The target is ATP synthase subunit delta: MADETKATDAGQRYAQSLFELTIENNQLTKVEADLKSLRAMVAASTDLRRLLESPAFSAEDKAKGLTAVAAKAGFQLLTAKFLGLVASNGRAGDLMGAITAFVEMSAQHRGVVTAEVVTASALTAAQLKGVSTAVASALGKTPEISTRVDPSILGGIKVRVGSRLFDASLRSKLDSLKFALKRA

The starting design is a 64-residue minibinder: DEEKKKERKEAIKSIAKRFAKRSGEDAAEDIIAYIDMYSEYKGFSKETKEELFEFFEELEKESR

Computed backbone of the complex, before any changes:
Amino acid sequence: MADETKATDAGQRYAQSLFELTIENNQLTKVEADLKSLRAMVAASTDLRRLLESPAFSAEDKAKGLTAVAAKAGFQLLTAKFLGLVASNGRAGDLMGAITAFVEMSAQHRGVVTAEVVTASALTAAQLKGVSTAVASALGKTPEISTRVDPSILGGIKVRVGSRLFDASLRSKLDSLKFALKRA
Amino acid sequence: DEEKKKERKEAIKSIAKRFAKRSGEDAAEDIIAYIDMYSEYKGFSKETKEELFEFFEELEKESR
Repeated sequence: MADETKATDAGQRYAQSLFELTIENNQLTKVEADLKSLRAMVAASTDLRRLLESPAFSAEDKAKGLTAVAAKAGFQLLTAKFLGLVASNGRAGDLMGAITAFVEMSAQHRGVVTAEVVTASALTAAQLKGVSTAVASALGKTPEISTRVDPSILGGIKVRVGSRLFDASLRSKLDSLKFALKRA
Repeated sequence: DEEKKKERKEAIKSIAKRFAKRSGEDAAEDIIAYIDMYSEYKGFSKETKEELFEFFEELEKESR
């Protein structure tokens, strides 16, 4: 699957709750590692995917199965409780999206900012480095950059940082980038 | 017992802290899910969990 599964509203809520608890209990790194491991297991196992998605399993069966996986893998108690809770509430199908949301929250907590850069034509390696540097300068930290080409923006650049938040310092840097890219 | 009373007090403090950090975009459902997860992690009884929900409802009524 080329794209990660997006969280539903329920998945987002479960992820946020778990995230807050990991911060309070100083378990963020360990729980994140457990969830990434589970995501890899689901990607590699048709049986585990079926456990999460199939209506043939009751919520109780899904919770028992996920708890057993957590125990065998040696996951943290908080991780195991999370998996059981989500499954017992009938939301095992939301679990992969919840993991995606949790990983994003962890990245934001570490100060890793994601930025989507949309341009009219594909950026060269030099241009991409320039964009990354400008965004990093404006934010004070190195972003994870993804790029997308949209010819309809007529030679401009759009930068989305997080949930579309723009501050004055970022806007100034983006305006400088728009001017520089105009010649390219 | 005394240990469970201490855990309940800690849960109440945690819920209040989460509520105080609440942005205008946080839905009540976010706090409800937090209480669910906290209760599951601590192994709270159904009665204790219901008390935590009632505490949150009082906090919400006091806010405008």

All structures and binding effects described here come from computation, not measurement.

## Round 1: M37K

Met37, on the binder's second helix, rests against the target's Leu21, Lys81, Phe82 and Leu85. With lysine there, predicted binding is far weaker, and no reliable bound arrangement emerges. The likely problem is a positive charge placed among mostly hydrophobic side chains, next to the already positive Lys81.

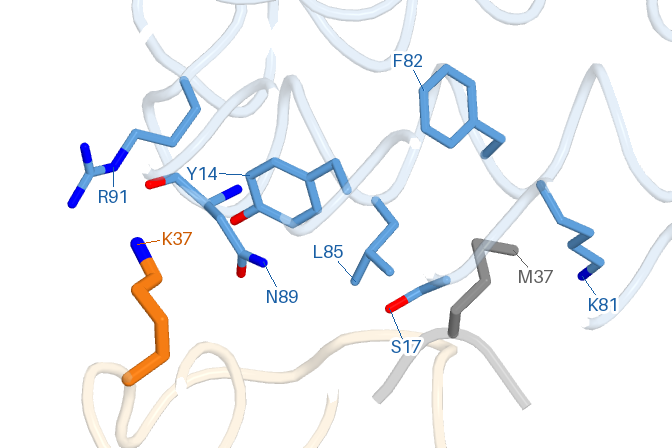
M37K overlaid on the earlier design's pose near target Lys81, Phe82 and Leu85, with the old side chain gray, the new one orange and target residues blue. In every panel, a dashed line is a polar contact in that particular model; the discussion ignores those that don't recur across predictions.

## Round 2: E40R

About a turn further along, the binder's Glu40 lies against target Lys81 and Leu85. Arginine makes predicted binding much weaker, again without a trustworthy pose. Reversing the charge probably turns an attraction to Lys81 into repulsion.

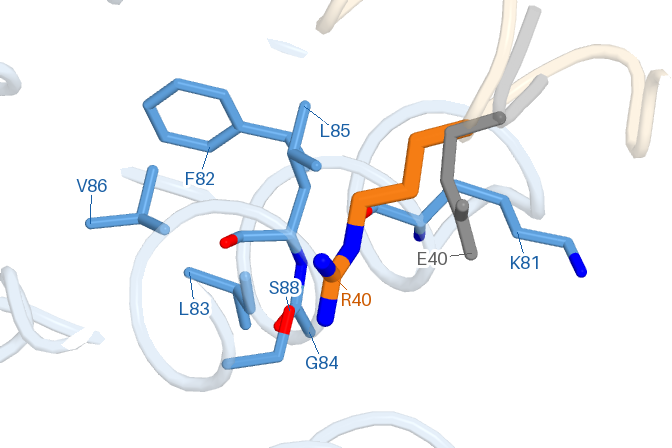
E40R overlaid on the earlier design's pose, with target Lys81, Leu85 and their neighbors.

## Round 3: M37L

This swap returns to Met37 and its patch of target Leu21, Lys81, Phe82 and Leu85. Predicted binding is stronger, and M37L becomes the current lead.

Leu37 keeps Leu21, Phe82 and Leu85 and adds the target's Ser17, Leu18 and Leu78. Nearby, binder Asp36 now meets Leu85, while Glu40 eases away from Lys81. A compact, branched hydrocarbon seems to fit this leucine-rich pocket better than the more flexible methionine.

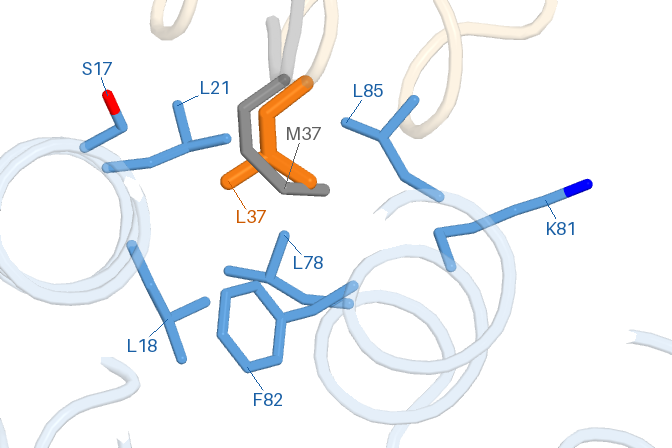
M37L among target Ser17, Leu18, Leu21, Leu78, Lys81, Phe82 and Leu85.

## Round 4: R18H/D36H

Arg18, on the binder's first helix, touches target Glu20, and Asp36 touches target Leu85. Changing both to histidine gives weaker predicted binding than the current lead.

Both contacts survive, and His18 even adds a hydrogen bond to target Glu24. The contacts therefore don't explain the loss, and neither swap can be blamed individually.

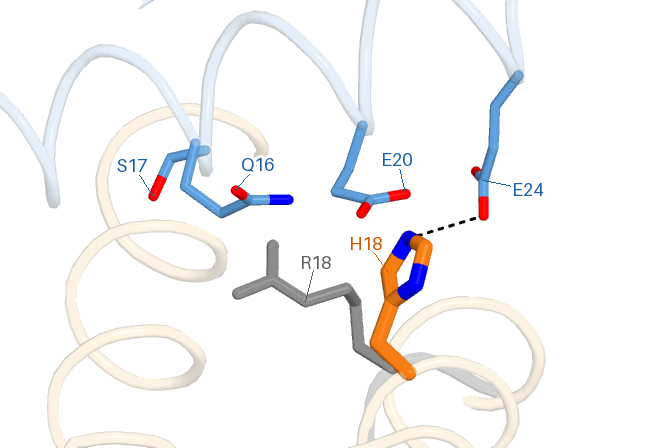
The R18H swap beside target Gln16, Ser17, Glu20 and Glu24.

## Round 5: E40L

In the current lead, Glu40 only grazes the target's Lys81 and Leu85. Leucine here leaves predicted binding far weaker, with no dependable placement of the binder.

Such light contact hardly accounts for the drop. Since arginine also fared badly, the negative charge may be what counts: it can attract Lys81 without close packing.

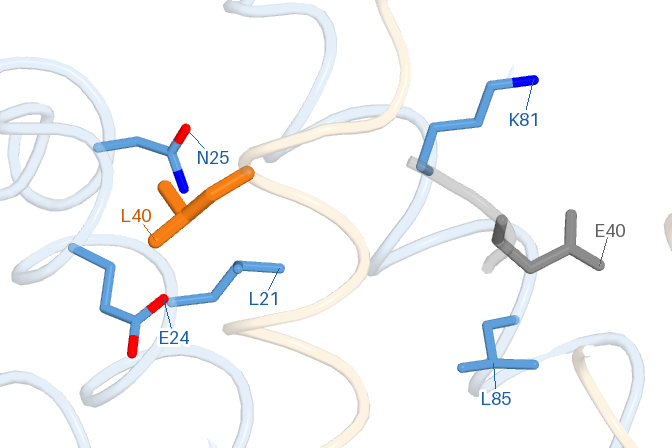
E40L overlaid on the earlier design's pose, with target Leu21, Lys81 and Leu85 among the residues drawn.

## Round 6: L37F

The binder's Leu37 is surrounded by target Ser17, Leu18, Leu21, Leu78, Phe82 and Leu85. Predicted binding becomes much weaker with phenylalanine, and the modelled pose is uncertain. Hydrophobicity alone is evidently not enough. The rigid ring is probably too bulky for a pocket that accepts leucine and methionine.

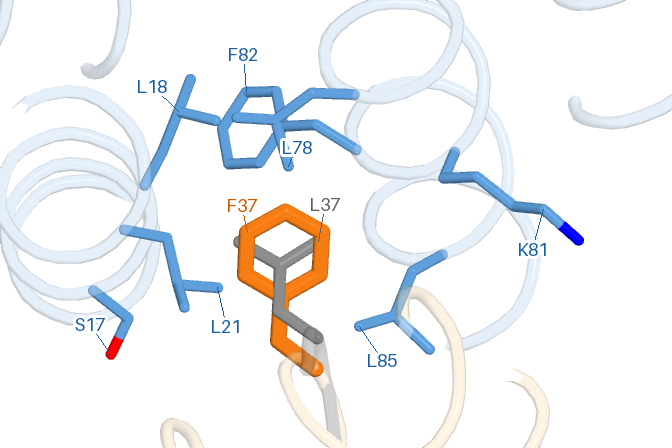
L37F amid target Leu18, Leu21, Leu78, Phe82 and Leu85.

## Round 7: D30I

Asp30, earlier in the binder's second helix, forms a salt bridge with target Arg13. Isoleucine leaves predicted binding about the same, so the current lead stays.

Ile30 lies against Arg13 and Gln16 and makes a backbone hydrogen bond with Ser17. The binder's first helix also rearranges its contacts: Ile15 and Phe19 reach Glu20 and Gln16 respectively, Arg18 replaces Lys21 as Glu20's salt-bridge partner, and Ser14 loses its hydrogen bond to Glu24. Binder Ala33 loses touch with Arg13. Gains and losses appear to cancel.

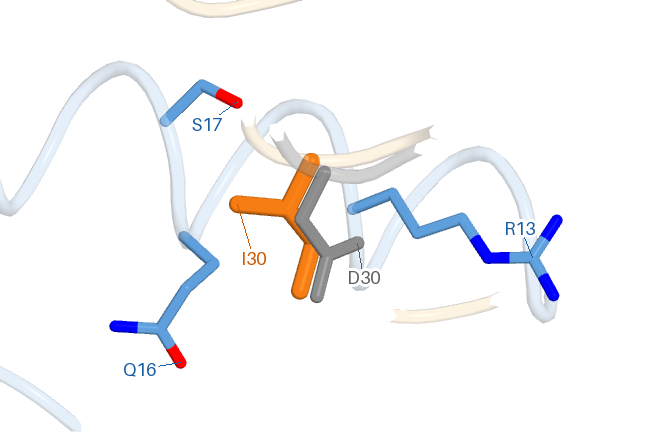
D30I next to target Arg13, Gln16 and Ser17.

## Round 8: D30I/A33I

In the current lead, Asp30 pairs with target Arg13 and Ala33 touches the same arginine. With isoleucine at both positions, predicted binding is stronger, and this becomes the current lead.

Ile30 and the first helix behave much as in round 7, while Ile33 spreads across the target's Arg13, Tyr14 and Ser17. Because D30I alone was neutral, the gain points to A33I, which probably fills space that alanine leaves empty. Whether it needs Ile30 beside it is untested.

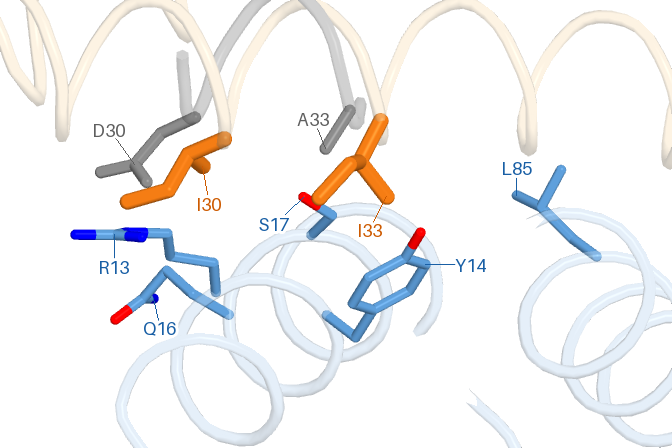
D30I/A33I with target Arg13, Tyr14, Gln16, Ser17 and Leu85.

## Round 9: I30E/L37Y

Binder Ile30 contacts target Arg13, Gln16 and Ser17, while Leu37 now sits among Leu18, Leu21, Leu78, Lys81, Phe82 and Leu85. The pair of swaps yields far weaker predicted binding and no convincing complex.

Tyr37 is the likelier cause, since phenylalanine was poorly tolerated there and an acid at position 30 was acceptable earlier. This round cannot separate the two, though.

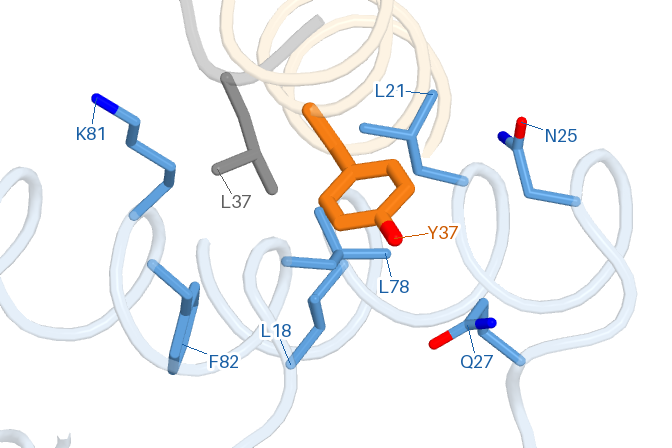
The L37Y swap overlaid on the earlier design's pose near target Leu18, Leu21, Leu78 and Phe82.

## Round 10: E40L

The swap from round 5 is applied to the current lead, where Glu40 lies against target Lys81 and forms a salt bridge with it. Once more, predicted binding is far weaker and the pose unreliable. Leucine cannot replace that charge pairing, which supports the inference that this position needs an acid.

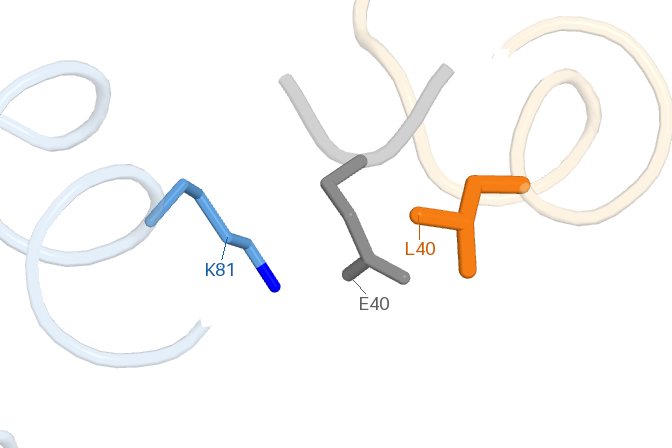
E40L overlaid on the earlier design's pose beside target Lys81.

## Round 11: I33A/K42Y

Binder Ile33 covers the target's Arg13, Tyr14 and Ser17, and Lys42, at the end of the second helix, hydrogen-bonds to target Asn25. Together the swaps make predicted binding much weaker.

Tyr42 keeps the hydrogen bond, but Ala33 only brushes Ser17, and binder Ile15 and Phe19 lose their contacts around Gln16 and Glu20. Losing the isoleucine's packing is a plausible cause, consistent with round 8, although K42Y may contribute.

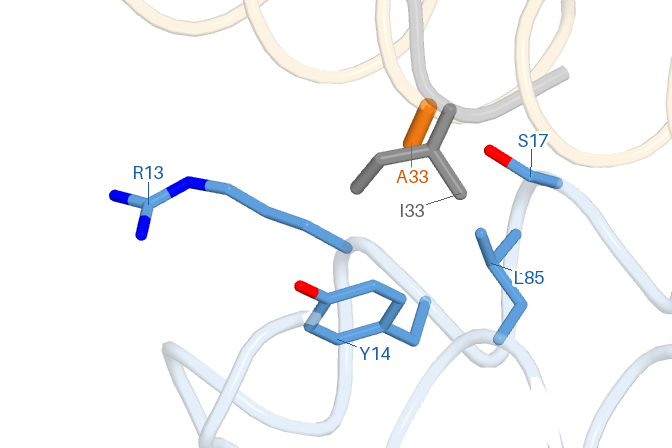
The I33A swap with target Arg13, Tyr14, Ser17 and Leu85.

## Round 12: I33M

This time Ile33, with its contacts to target Arg13, Tyr14 and Ser17, is changed alone. Methionine gives weaker predicted binding.

Met33 keeps Tyr14 and Ser17 and stretches toward Phe82 and Leu85, but gives up Arg13, which binder Asp26 now touches. Longer reach doesn't pay here, perhaps because the stiffer, branched isoleucine fills the nearby space with less loss of flexibility.

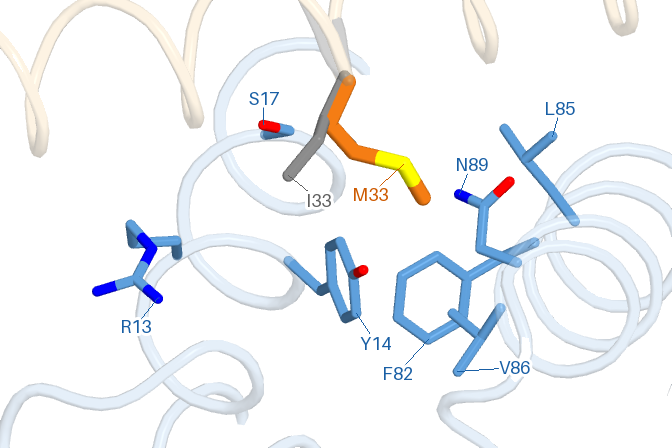
I33M among target Arg13, Tyr14, Ser17, Phe82 and Leu85.

## Round 13: D36Y

The binder's Asp36 touches target Leu85. Predicted binding is essentially unchanged with tyrosine, and the current lead keeps its aspartate. Tyr36 meets the same leucine and finds no new partner, suggesting a rim position where much of the side chain faces solvent.

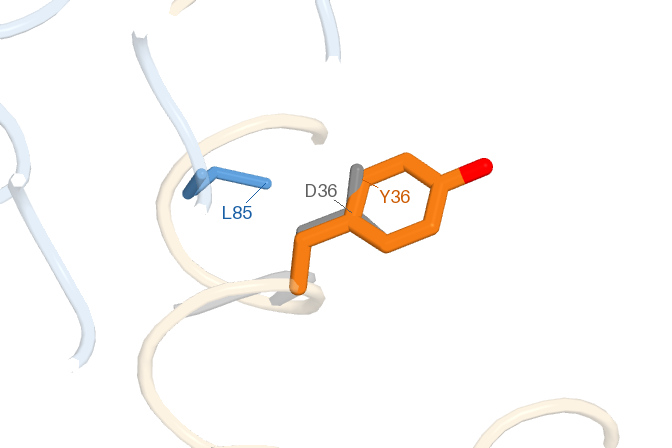
D36Y beside target Leu85.

## Round 14: Y38N

Binder Tyr38 leans on target Leu21, next to the pocket holding Leu37. Asparagine leads to far weaker predicted binding.

Asn38 still reaches Leu21, but a small polar amide probably covers it less well than an aromatic ring. Other contacts shift too: binder Glu40 no longer rests on Lys81, Ile15 leaves Glu20, and Arg18 moves its salt bridge from Glu20 to Glu24. The tyrosine may help hold the whole binder in position.

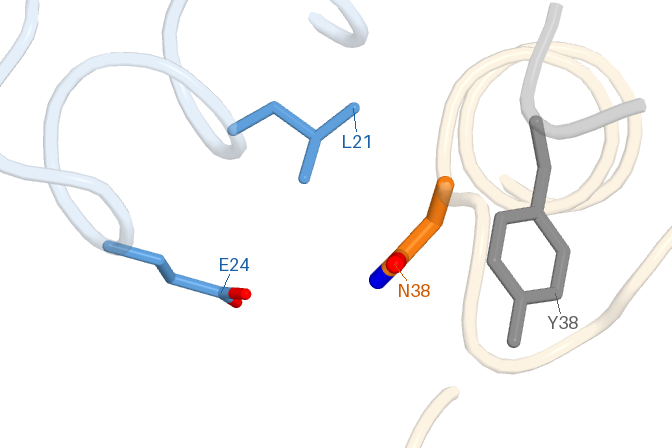
Y38N with target Leu21 and Glu24.

## Round 15: R18M

In the current lead, binder Arg18 lies against target Glu20 and forms a salt bridge with it. Methionine makes predicted binding stronger, and the swap is carried forward.

Met18 still lies against Glu20, and binder Lys21 takes over the salt bridge. Binder Asp26 gains contact with Arg13 and Tyr34 with Ser17, while Ile15 and Phe19 withdraw. Methionine may preserve the packing while leaving the charge pairing to a better-placed neighbor, though the contacts don't settle this.

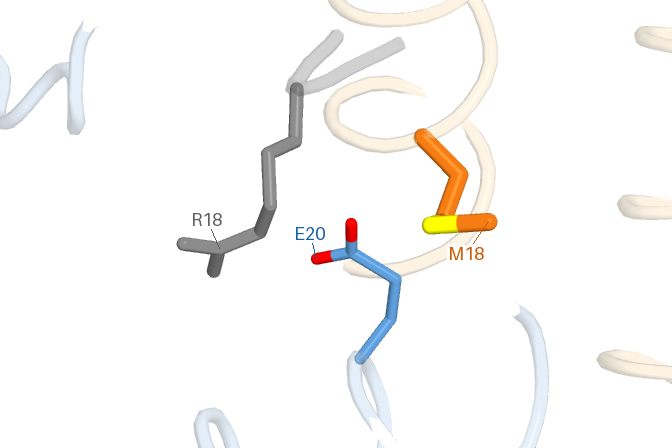
R18M beside target Glu20, with the old binder overlaid on the new pose.

## The resulting design

The best design overall carries R18M/D30I/A33I/M37L. Its predicted binding is far stronger than the starting design's, and its interface is modelled with confidence.

Its sequence is: DEEKKKERKEAIKSIAKMFAKRSGEDAAEIIIIYIDLYSEYKGFSKETKEELFEFFEELEKESR

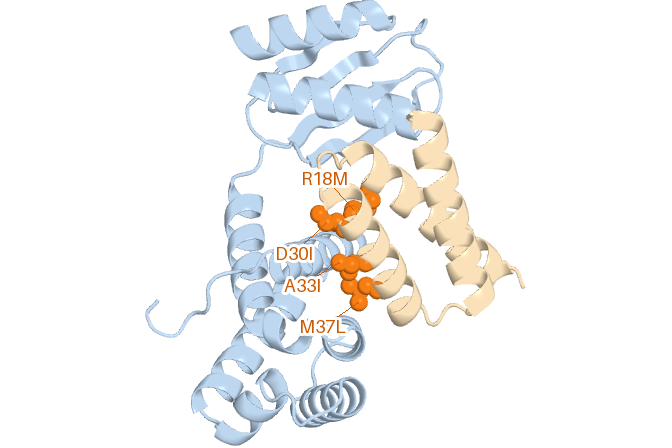
The whole final complex, with the target pale blue, the binder pale orange and side chains that differ from the start as orange spheres.

## What the predictions favor

The binder's second helix carries most of the interface, against a helical target surface with a hydrophobic center and charged edges. At the center, the predictions favor leucine at binder position 37, among target Leu18, Leu21, Leu78, Phe82 and Leu85. Methionine is second best, while lysine and aromatic rings are best avoided. Position 33 favors isoleucine against Arg13, Tyr14 and Ser17, over alanine or methionine. Position 38 favors tyrosine over the small, polar asparagine for covering Leu21. Binder Tyr34 and Tyr41 also contact that leucine, but were never varied.

At the edges, the predictions favor keeping glutamate at binder position 40, facing target Lys81, and avoiding arginine or leucine there. Other charge pairs in the final model link binder Asp26 and Glu29 to Arg13, and binder Lys21 to Glu20. Not every salt bridge needs keeping: position 18 prefers methionine to arginine, and position 30 accepts isoleucine in place of aspartate, in both cases with other binder residues pairing with the target's charge in the final model. Position 36 takes aspartate or tyrosine about equally well, so extra bulk there is not expected to help.